# Shaping a nanobody against ribosomal protein bL17m

The starting design is a 119-residue nanobody with no dependable predicted placement on its target, the human mitochondrial large ribosomal subunit protein bL17m. Every structure and outcome here is a computational prediction, untested by experiment.

Target sequence: ISHGRVFRRMGLGPESRIHLLRNLLTGLVRHERIEAPWARVDEMRGYAEKLIDYGKLGDTNERAMRMADFWLTEKDLIPKLFQVLAPRYKDQTGGYTRMLQIPNRSLDRAKMAVIEYKGNCLPPLPLPRRDSHLTLLNQLLQGLRQDLRQSQEASNHSSHTAQTPGI

Starting nanobody: QWQLVESGGGLVQAGGSLRLSCTASGFIFSLYDSGWYRQTAGNEREWVAFIDKDGGIQYADSVKGRFTISRDNAKNTVYLQMNSLKPEDTAVYYCATIEREGIAVNLYWGQGTPVTVSS

This is the structural model for those sequences.
Amino acid sequence: ISHGRVFRRMGLGPESRIHLLRNLLTGLVRHERIEAPWARVDEMRGYAEKLIDYGKLGDTNERAMRMADFWLTEKDLIPKLFQVLAPRYKDQTGGYTRMLQIPNRSLDRAKMAVIEYKGNCLPPLPLPRRDSHLTLLNQLLQGLRQDLRQSQEASNHSSHTAQTPGI
Amino acid sequence: QWQLVESGGGLVQAGGSLRLSCTASGFIFSLYDSGWYRQTAGNEREWVAFIDKDGGIQYADSVKGRFTISRDNAKNTVYLQMNSLKPEDTAVYYCATIEREGIAVNLYWGQGTPVTVSS
Repeated sequence: ISHGRVFRRMGLGPESRIHLLRNLLTGLVRHERIEAPWARVDEMRGYAEKLIDYGKLGDTNERAMRMADFWLTEKDLIPKLFQVLAPRYKDQTGGYTRMLQIPNRSLDRAKMAVIEYKGNCLPPLPLPRRDSHLTLLNQLLQGLRQDLRQSQEASNHSSHTAQTPGI
Repeated sequence: QWQLVESGGGLVQAGGSLRLSCTASGFIFSLYDSGWYRQTAGNEREWVAFIDKDGGIQYADSVKGRFTISRDNAKNTVYLQMNSLKPEDTAVYYCATIEREGIAVNLYWGQGTPVTVSS
């Protein structure tokens, strides 16, 4: 080990790691999409989602305000957390962030990633295609819907369905 | 404002070739990092080839030696020459440009061009 701190670049102390995470989270809240090394993005993602959960509690919640004040080093972002970000996700639990791998820069050999809060105003990242009709339950539900549509189209001509709840 | 238009996708037999094009309007490709991603159904998106603003080029291991990225500054266009195509290359291909300001990043995408490689 040289006293040039080469070994220490691979492992930060707990206090320096927390300051780095706070800076990354602050940047994510401000910009809603940031680039950082993969390992740091992977570590910060849980905190980024937890911060939204605290924002959902509202700015009158003392624990939520304390957590927002701790993690957001730029205090003008505290209103953004409670007034913009938290309401955006009021109808869902978890899954507020997305990651995308990007090629490493020539000077930095570390694997790089983009992390974003979903539903931002930025141009969208490409999403994996979902094929939910392949699940067995969804296939059965689709079949039932098709049968019901065919019955309704036929009943426009001849009869009511017996399954309609009473008027 | 910033627009990316891809073209050149289609159906091709294994071992064949296609050339994808991406033309930018509203900005100049050579000022930014640009490249190609691809996405198959139910899978995460995958970068394919990349050309940075300084002309540095990188390829994903799965396409190295078969695909070639290039940029024509006069036409403000980025190309992906795809040779020796395999069925595994079947995907929707997206042209992308990365705009950076400090740690902040925006990615701009085209609508995608589908490529199908039949065996």

Residues are numbered sequentially along each chain, without an antibody scheme. Each variant is built on and compared with the baseline, the best design so far.

## The CDR2 and CDR3 loops

Do Q58L, R100Q and A104T make this nanobody a weaker binder? Yes, it is predicted to be weaker. CDR2 gains a hydrophobic side chain and CDR3 loses a positive charge, but neither design docks reliably enough to say why.

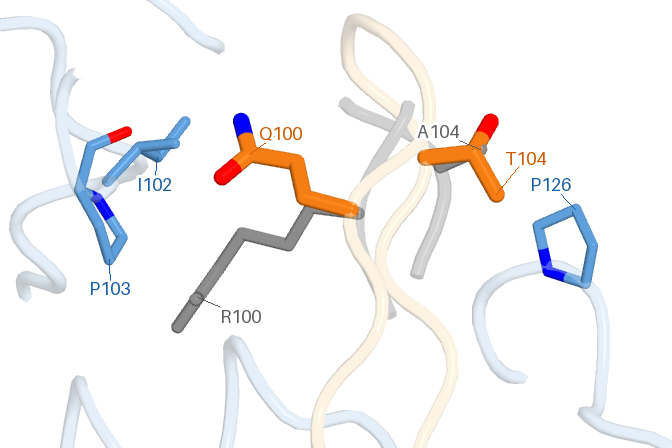
R100Q and A104T overlaid near target I102, P103 and P126, with old side chains gray, new ones orange and target residues blue. Only one of the repeated predictions is pictured each time, with dashes for its possible hydrogen bonds; only those that persist from model to model count as bonds in the text.

If we introduce Q58H and L107I, should we expect improvement? Yes, and both enter the baseline. A binding position emerges, with H58 grazing target P103, N104 and R105, and I107 brushing target R33, L100, I102 and V114. Neither change can be credited alone.

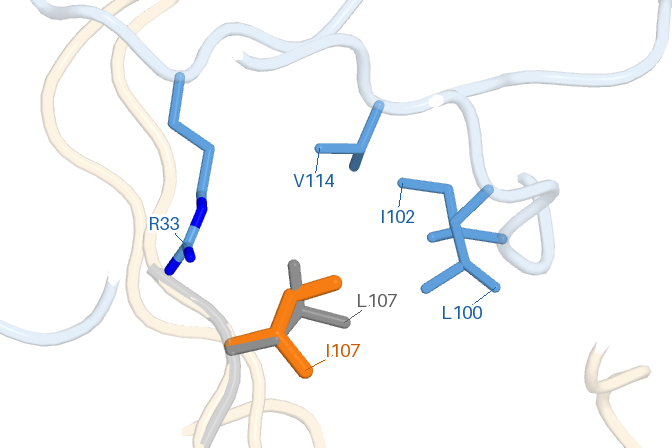
L107I overlaid near target R33, L100, I102 and V114.

What would you anticipate from H58Q, E101H and V105I? The prediction is an improvement, and all three are kept. The binder shifts, and the restored Q58 hydrogen-bonds to the backbone of target N104. I105 covers target R33, I34, E35 and V114 as valine did, though without the backbone hydrogen bond to R33. H101 finds no lasting partner.

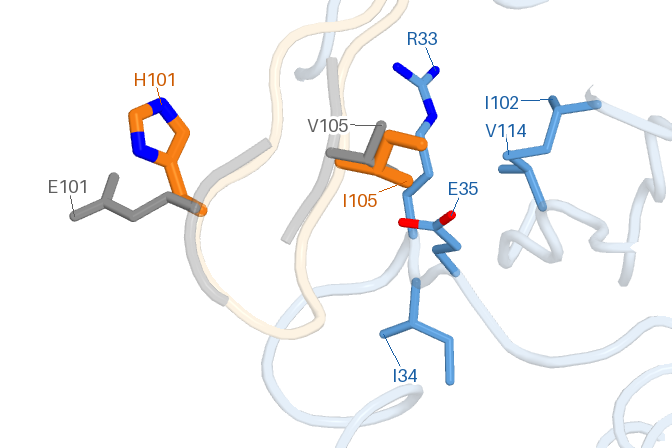
V105I and E101H overlaid near target R33, I34, E35 and V114.

Is I107Q a gain-of-affinity change? No, predicted affinity falls sharply. Isoleucine rests against target L125, whereas glutamine hydrogen-bonds to target R33. The binder moves, and its framework residues Y37 and W47 lose their hold on the target's Q101–I102 stretch. The new polar bond seems a poor exchange for hydrophobic packing.

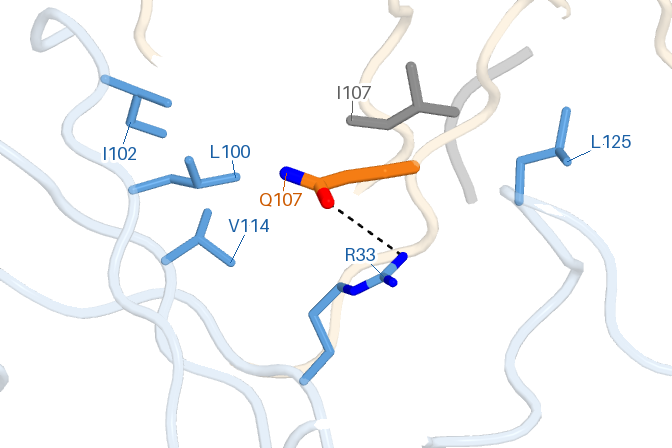
I107Q with target R33, L100, I102 and L125.

Do K53Q and Q58L weaken binding? No, predicted binding is about the same, and the baseline stays. Q53 removes a positive charge near target R105, while L58 still touches target N104 but cannot make glutamine's hydrogen bond. A shift also gives binder E44 a salt bridge to target R129, so gains and losses may cancel.

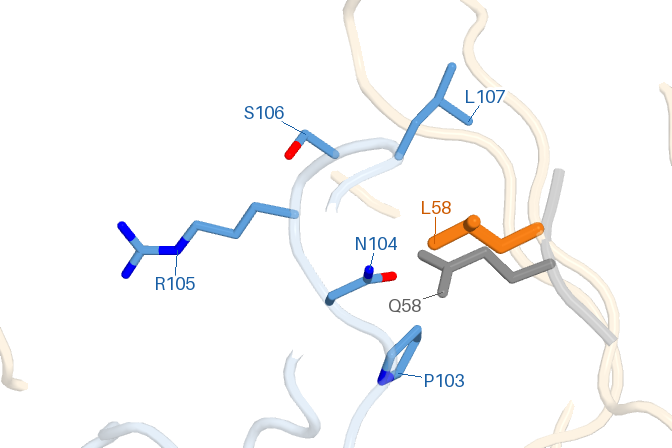
Q58L beside the target's P103–L107 stretch.

Should we expect G56D, H101R, I105V and I107L to help? No, expect a steep decline, with no reliable docking. Binder positions 56 and 101 have no stable contacts in the baseline, while the two isoleucines meet the target's R33–E35 strand and L125. Reshaping those contacts may hurt, as may the added charges.

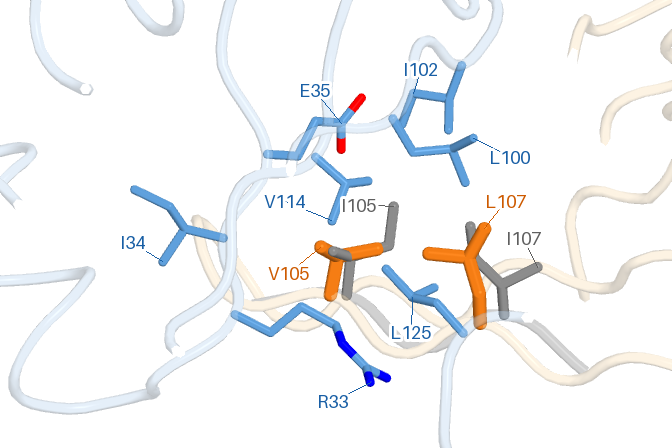
I105V and I107L with target R33, I34, E35 and L125.

If you tried R100V and A104L, what would you anticipate? A large predicted decline, leaving the binder's placement uncertain. Valine cannot reproduce R100's salt bridge to target E35, and leucine may crowd target H31, where alanine fits. The two effects cannot be separated here.

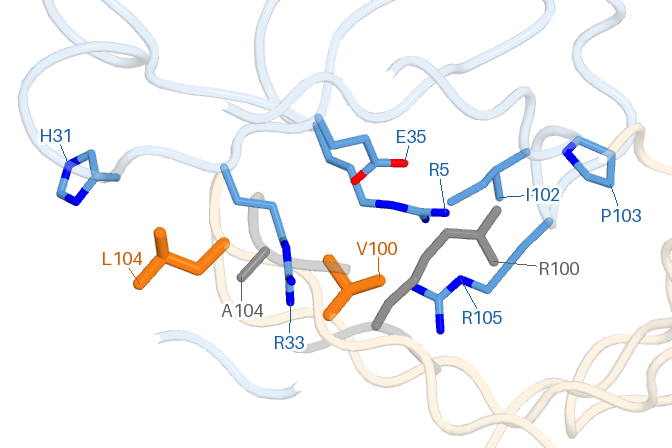
R100V and A104L with target H31, E35 and R105.

Do K53Q, Q58V, R100Y and Y108F raise affinity? No, computed affinity drops heavily, and no clear binding position remains. The side chains that bond to target N104 and E35 disappear together, which plausibly matters more than losing the hydroxyl of Y108, a residue that only skims target P123.

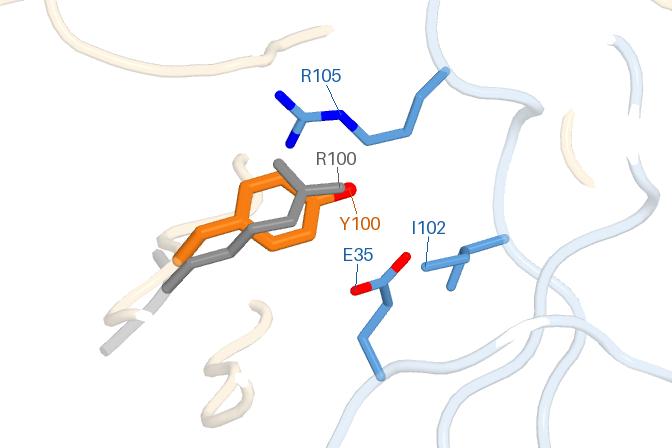
R100Y overlaid near target E35, I102 and R105.

## CDR1 and its neighbouring loops

Do I28T, F29I and S34T make a weaker binder? Yes, weaker binding is predicted. None of these CDR1 positions holds the target before or after, yet the binder shifts and W47 leaves target I102. Any effect is presumably indirect, perhaps through loop shape.

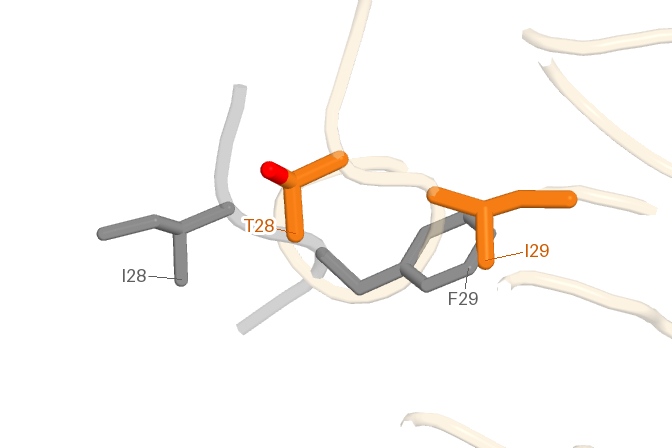
I28T and F29I, with no target residue close enough to draw.

If we introduce F50N and N106F, should binding improve? No, expect a large decline and the loss of dependable docking. F50's ring lies against target P103, a nonpolar pairing that asparagine probably cannot replace. N106 only grazes target R33, L122 and P123, and phenylalanine may fit poorly there.

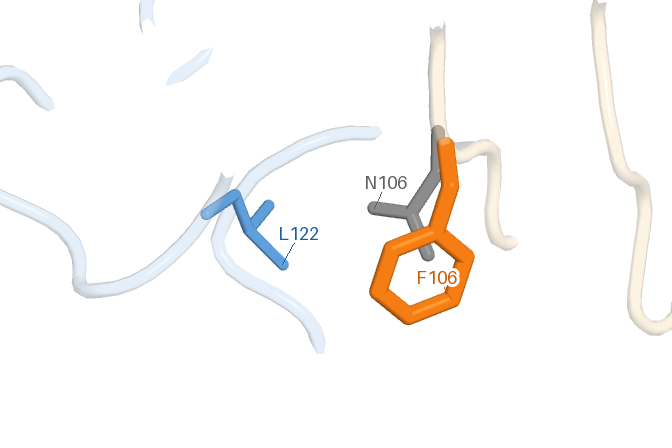
N106F overlaid near target L122.

What outcome would you anticipate for D54G, I98F and I105V? A decline is predicted. Position 54 stays out of contact, and F98 meets target I102 as isoleucine did. V105 regains the backbone bond to target R33 but lets go of E35. The binder also shifts, pulling W47 off target Q101 and I102, which may explain the loss.

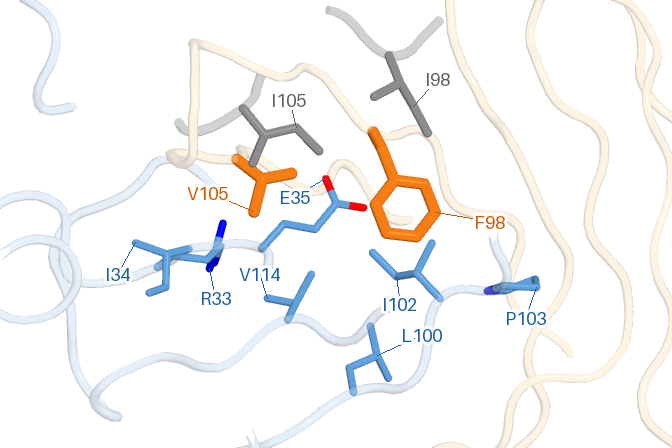
I105V and I98F with target R33, E35, I102 and V114.

Is the combination S34T, G56I, I57L and I98L a gain in affinity? Yes, modelled affinity improves, and this becomes the baseline. I56 reaches the target's L107, adding a hydrophobic contact where glycine had none. L98 only brushes target I102 and P103, whereas isoleucine packed against I102, and T34 and L57 make no steady contact. Binder K53 also no longer sits near target R105. The new packing is a plausible cause, though it is not isolated.

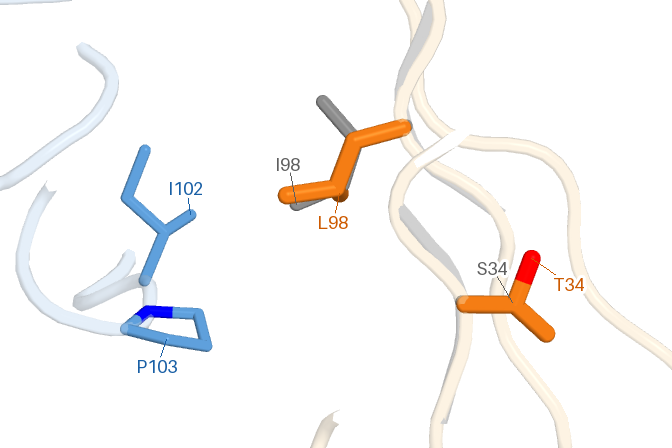
I98L and S34T overlaid near target I102 and P103.

## Around target H31, and beyond the contact surface

Do E99I, A104L, I105A and N106W weaken the binder? Yes, it is predicted to be much weaker. Position 99 remains unengaged, L104 keeps the contact with target H31, and W106 leans on target L122, P123 and I167. However, A105 scarcely reaches the strand that isoleucine covered, and W47 loses target Q101 and I102 as the binder shifts. The added contacts apparently cannot compensate.

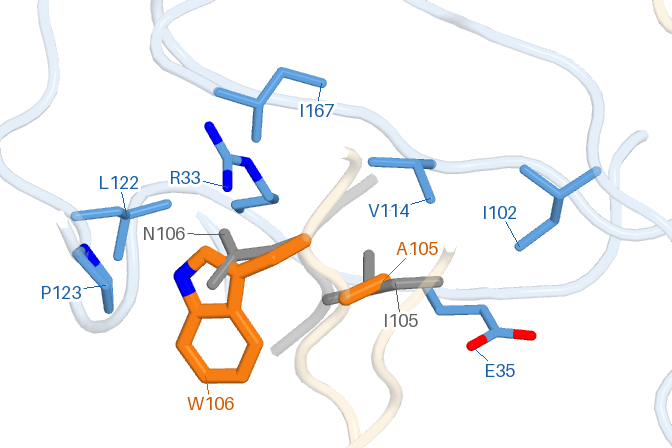
I105A and N106W with target R33, E35, L122 and P123.

Should we expect improvement from Q58Y and A104Q? No, expect a decline. Tyrosine spreads across target P103, R105, S106 and L107, trading the hydrogen bond to N104's backbone for one to R105's. Q104 still meets target H31, but binder I103 loses that residue and binder I107 loses target L125. Broader CDR2 contact may come at CDR3's expense.

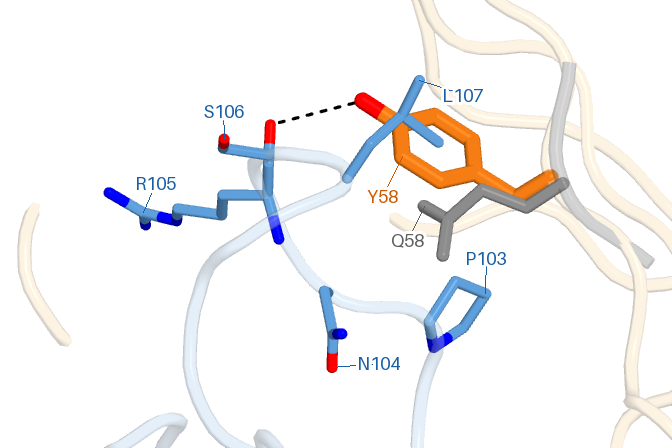
Q58Y beside the target's P103–L107 stretch.

If you tried I28T alone, what would you anticipate? An improvement is predicted, and the change is kept. Neither isoleucine nor the more polar threonine steadily touches the target, so contacts do not explain the gain. Since S34T also appears in an improved variant, F29I becomes the likeliest culprit in the earlier CDR1 decline.

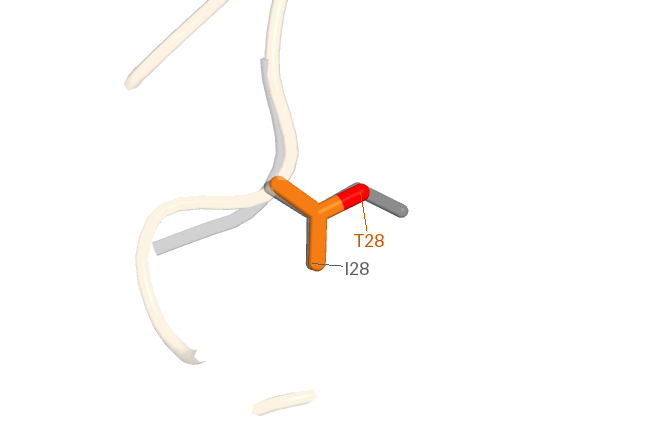
I28T overlaid, with no target residue close enough to draw.

## The whole interface

The I28T variant is the best overall, carrying I28T, S34T, G56I, I57L, I98L, E101H, V105I and L107I relative to the start. Its predicted binding is far better, although confidence in the interface is only moderate.

Final nanobody: QWQLVESGGGLVQAGGSLRLSCTASGFTFSLYDTGWYRQTAGNEREWVAFIDKDGILQYADSVKGRFTISRDNAKNTVYLQMNSLKPEDTAVYYCATLERHGIAINIYWGQGTPVTVSS

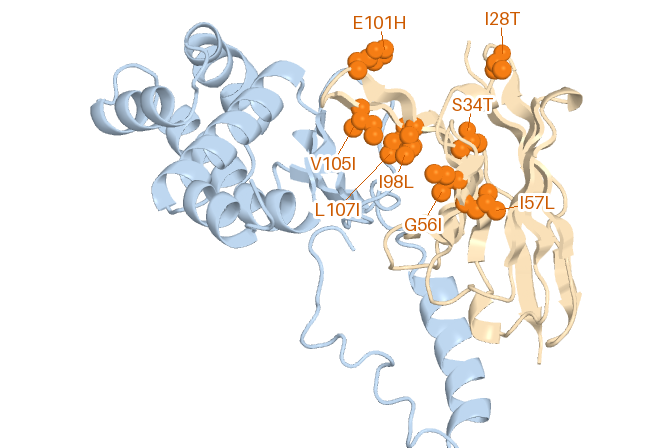
The final complex, with the target pale blue, the binder pale orange and side chains that differ from the start as orange spheres.

The predictions favor a hydrophobic CDR3 surface, with I105 against target R33–E35 and V114, and I107 against target L125. They also favor an aromatic platform of binder Y37, W47, F50 and W109 along target L100–P103, and possibly a hydrophobic residue at 56 to reach target L107.

Around that packing, the preferred designs keep a positive R100 paired with target E35, Q58 hydrogen-bonded to the backbone of target N104, and a small A104 beside target H31.

The clearest thing to avoid is polar glutamine at binder position 107. Grouped changes also caution against shrinking I105 or replacing R100, F50 or F29. Variants that pull W47 off target I102 are consistently predicted to bind worse, even when they gain contacts elsewhere.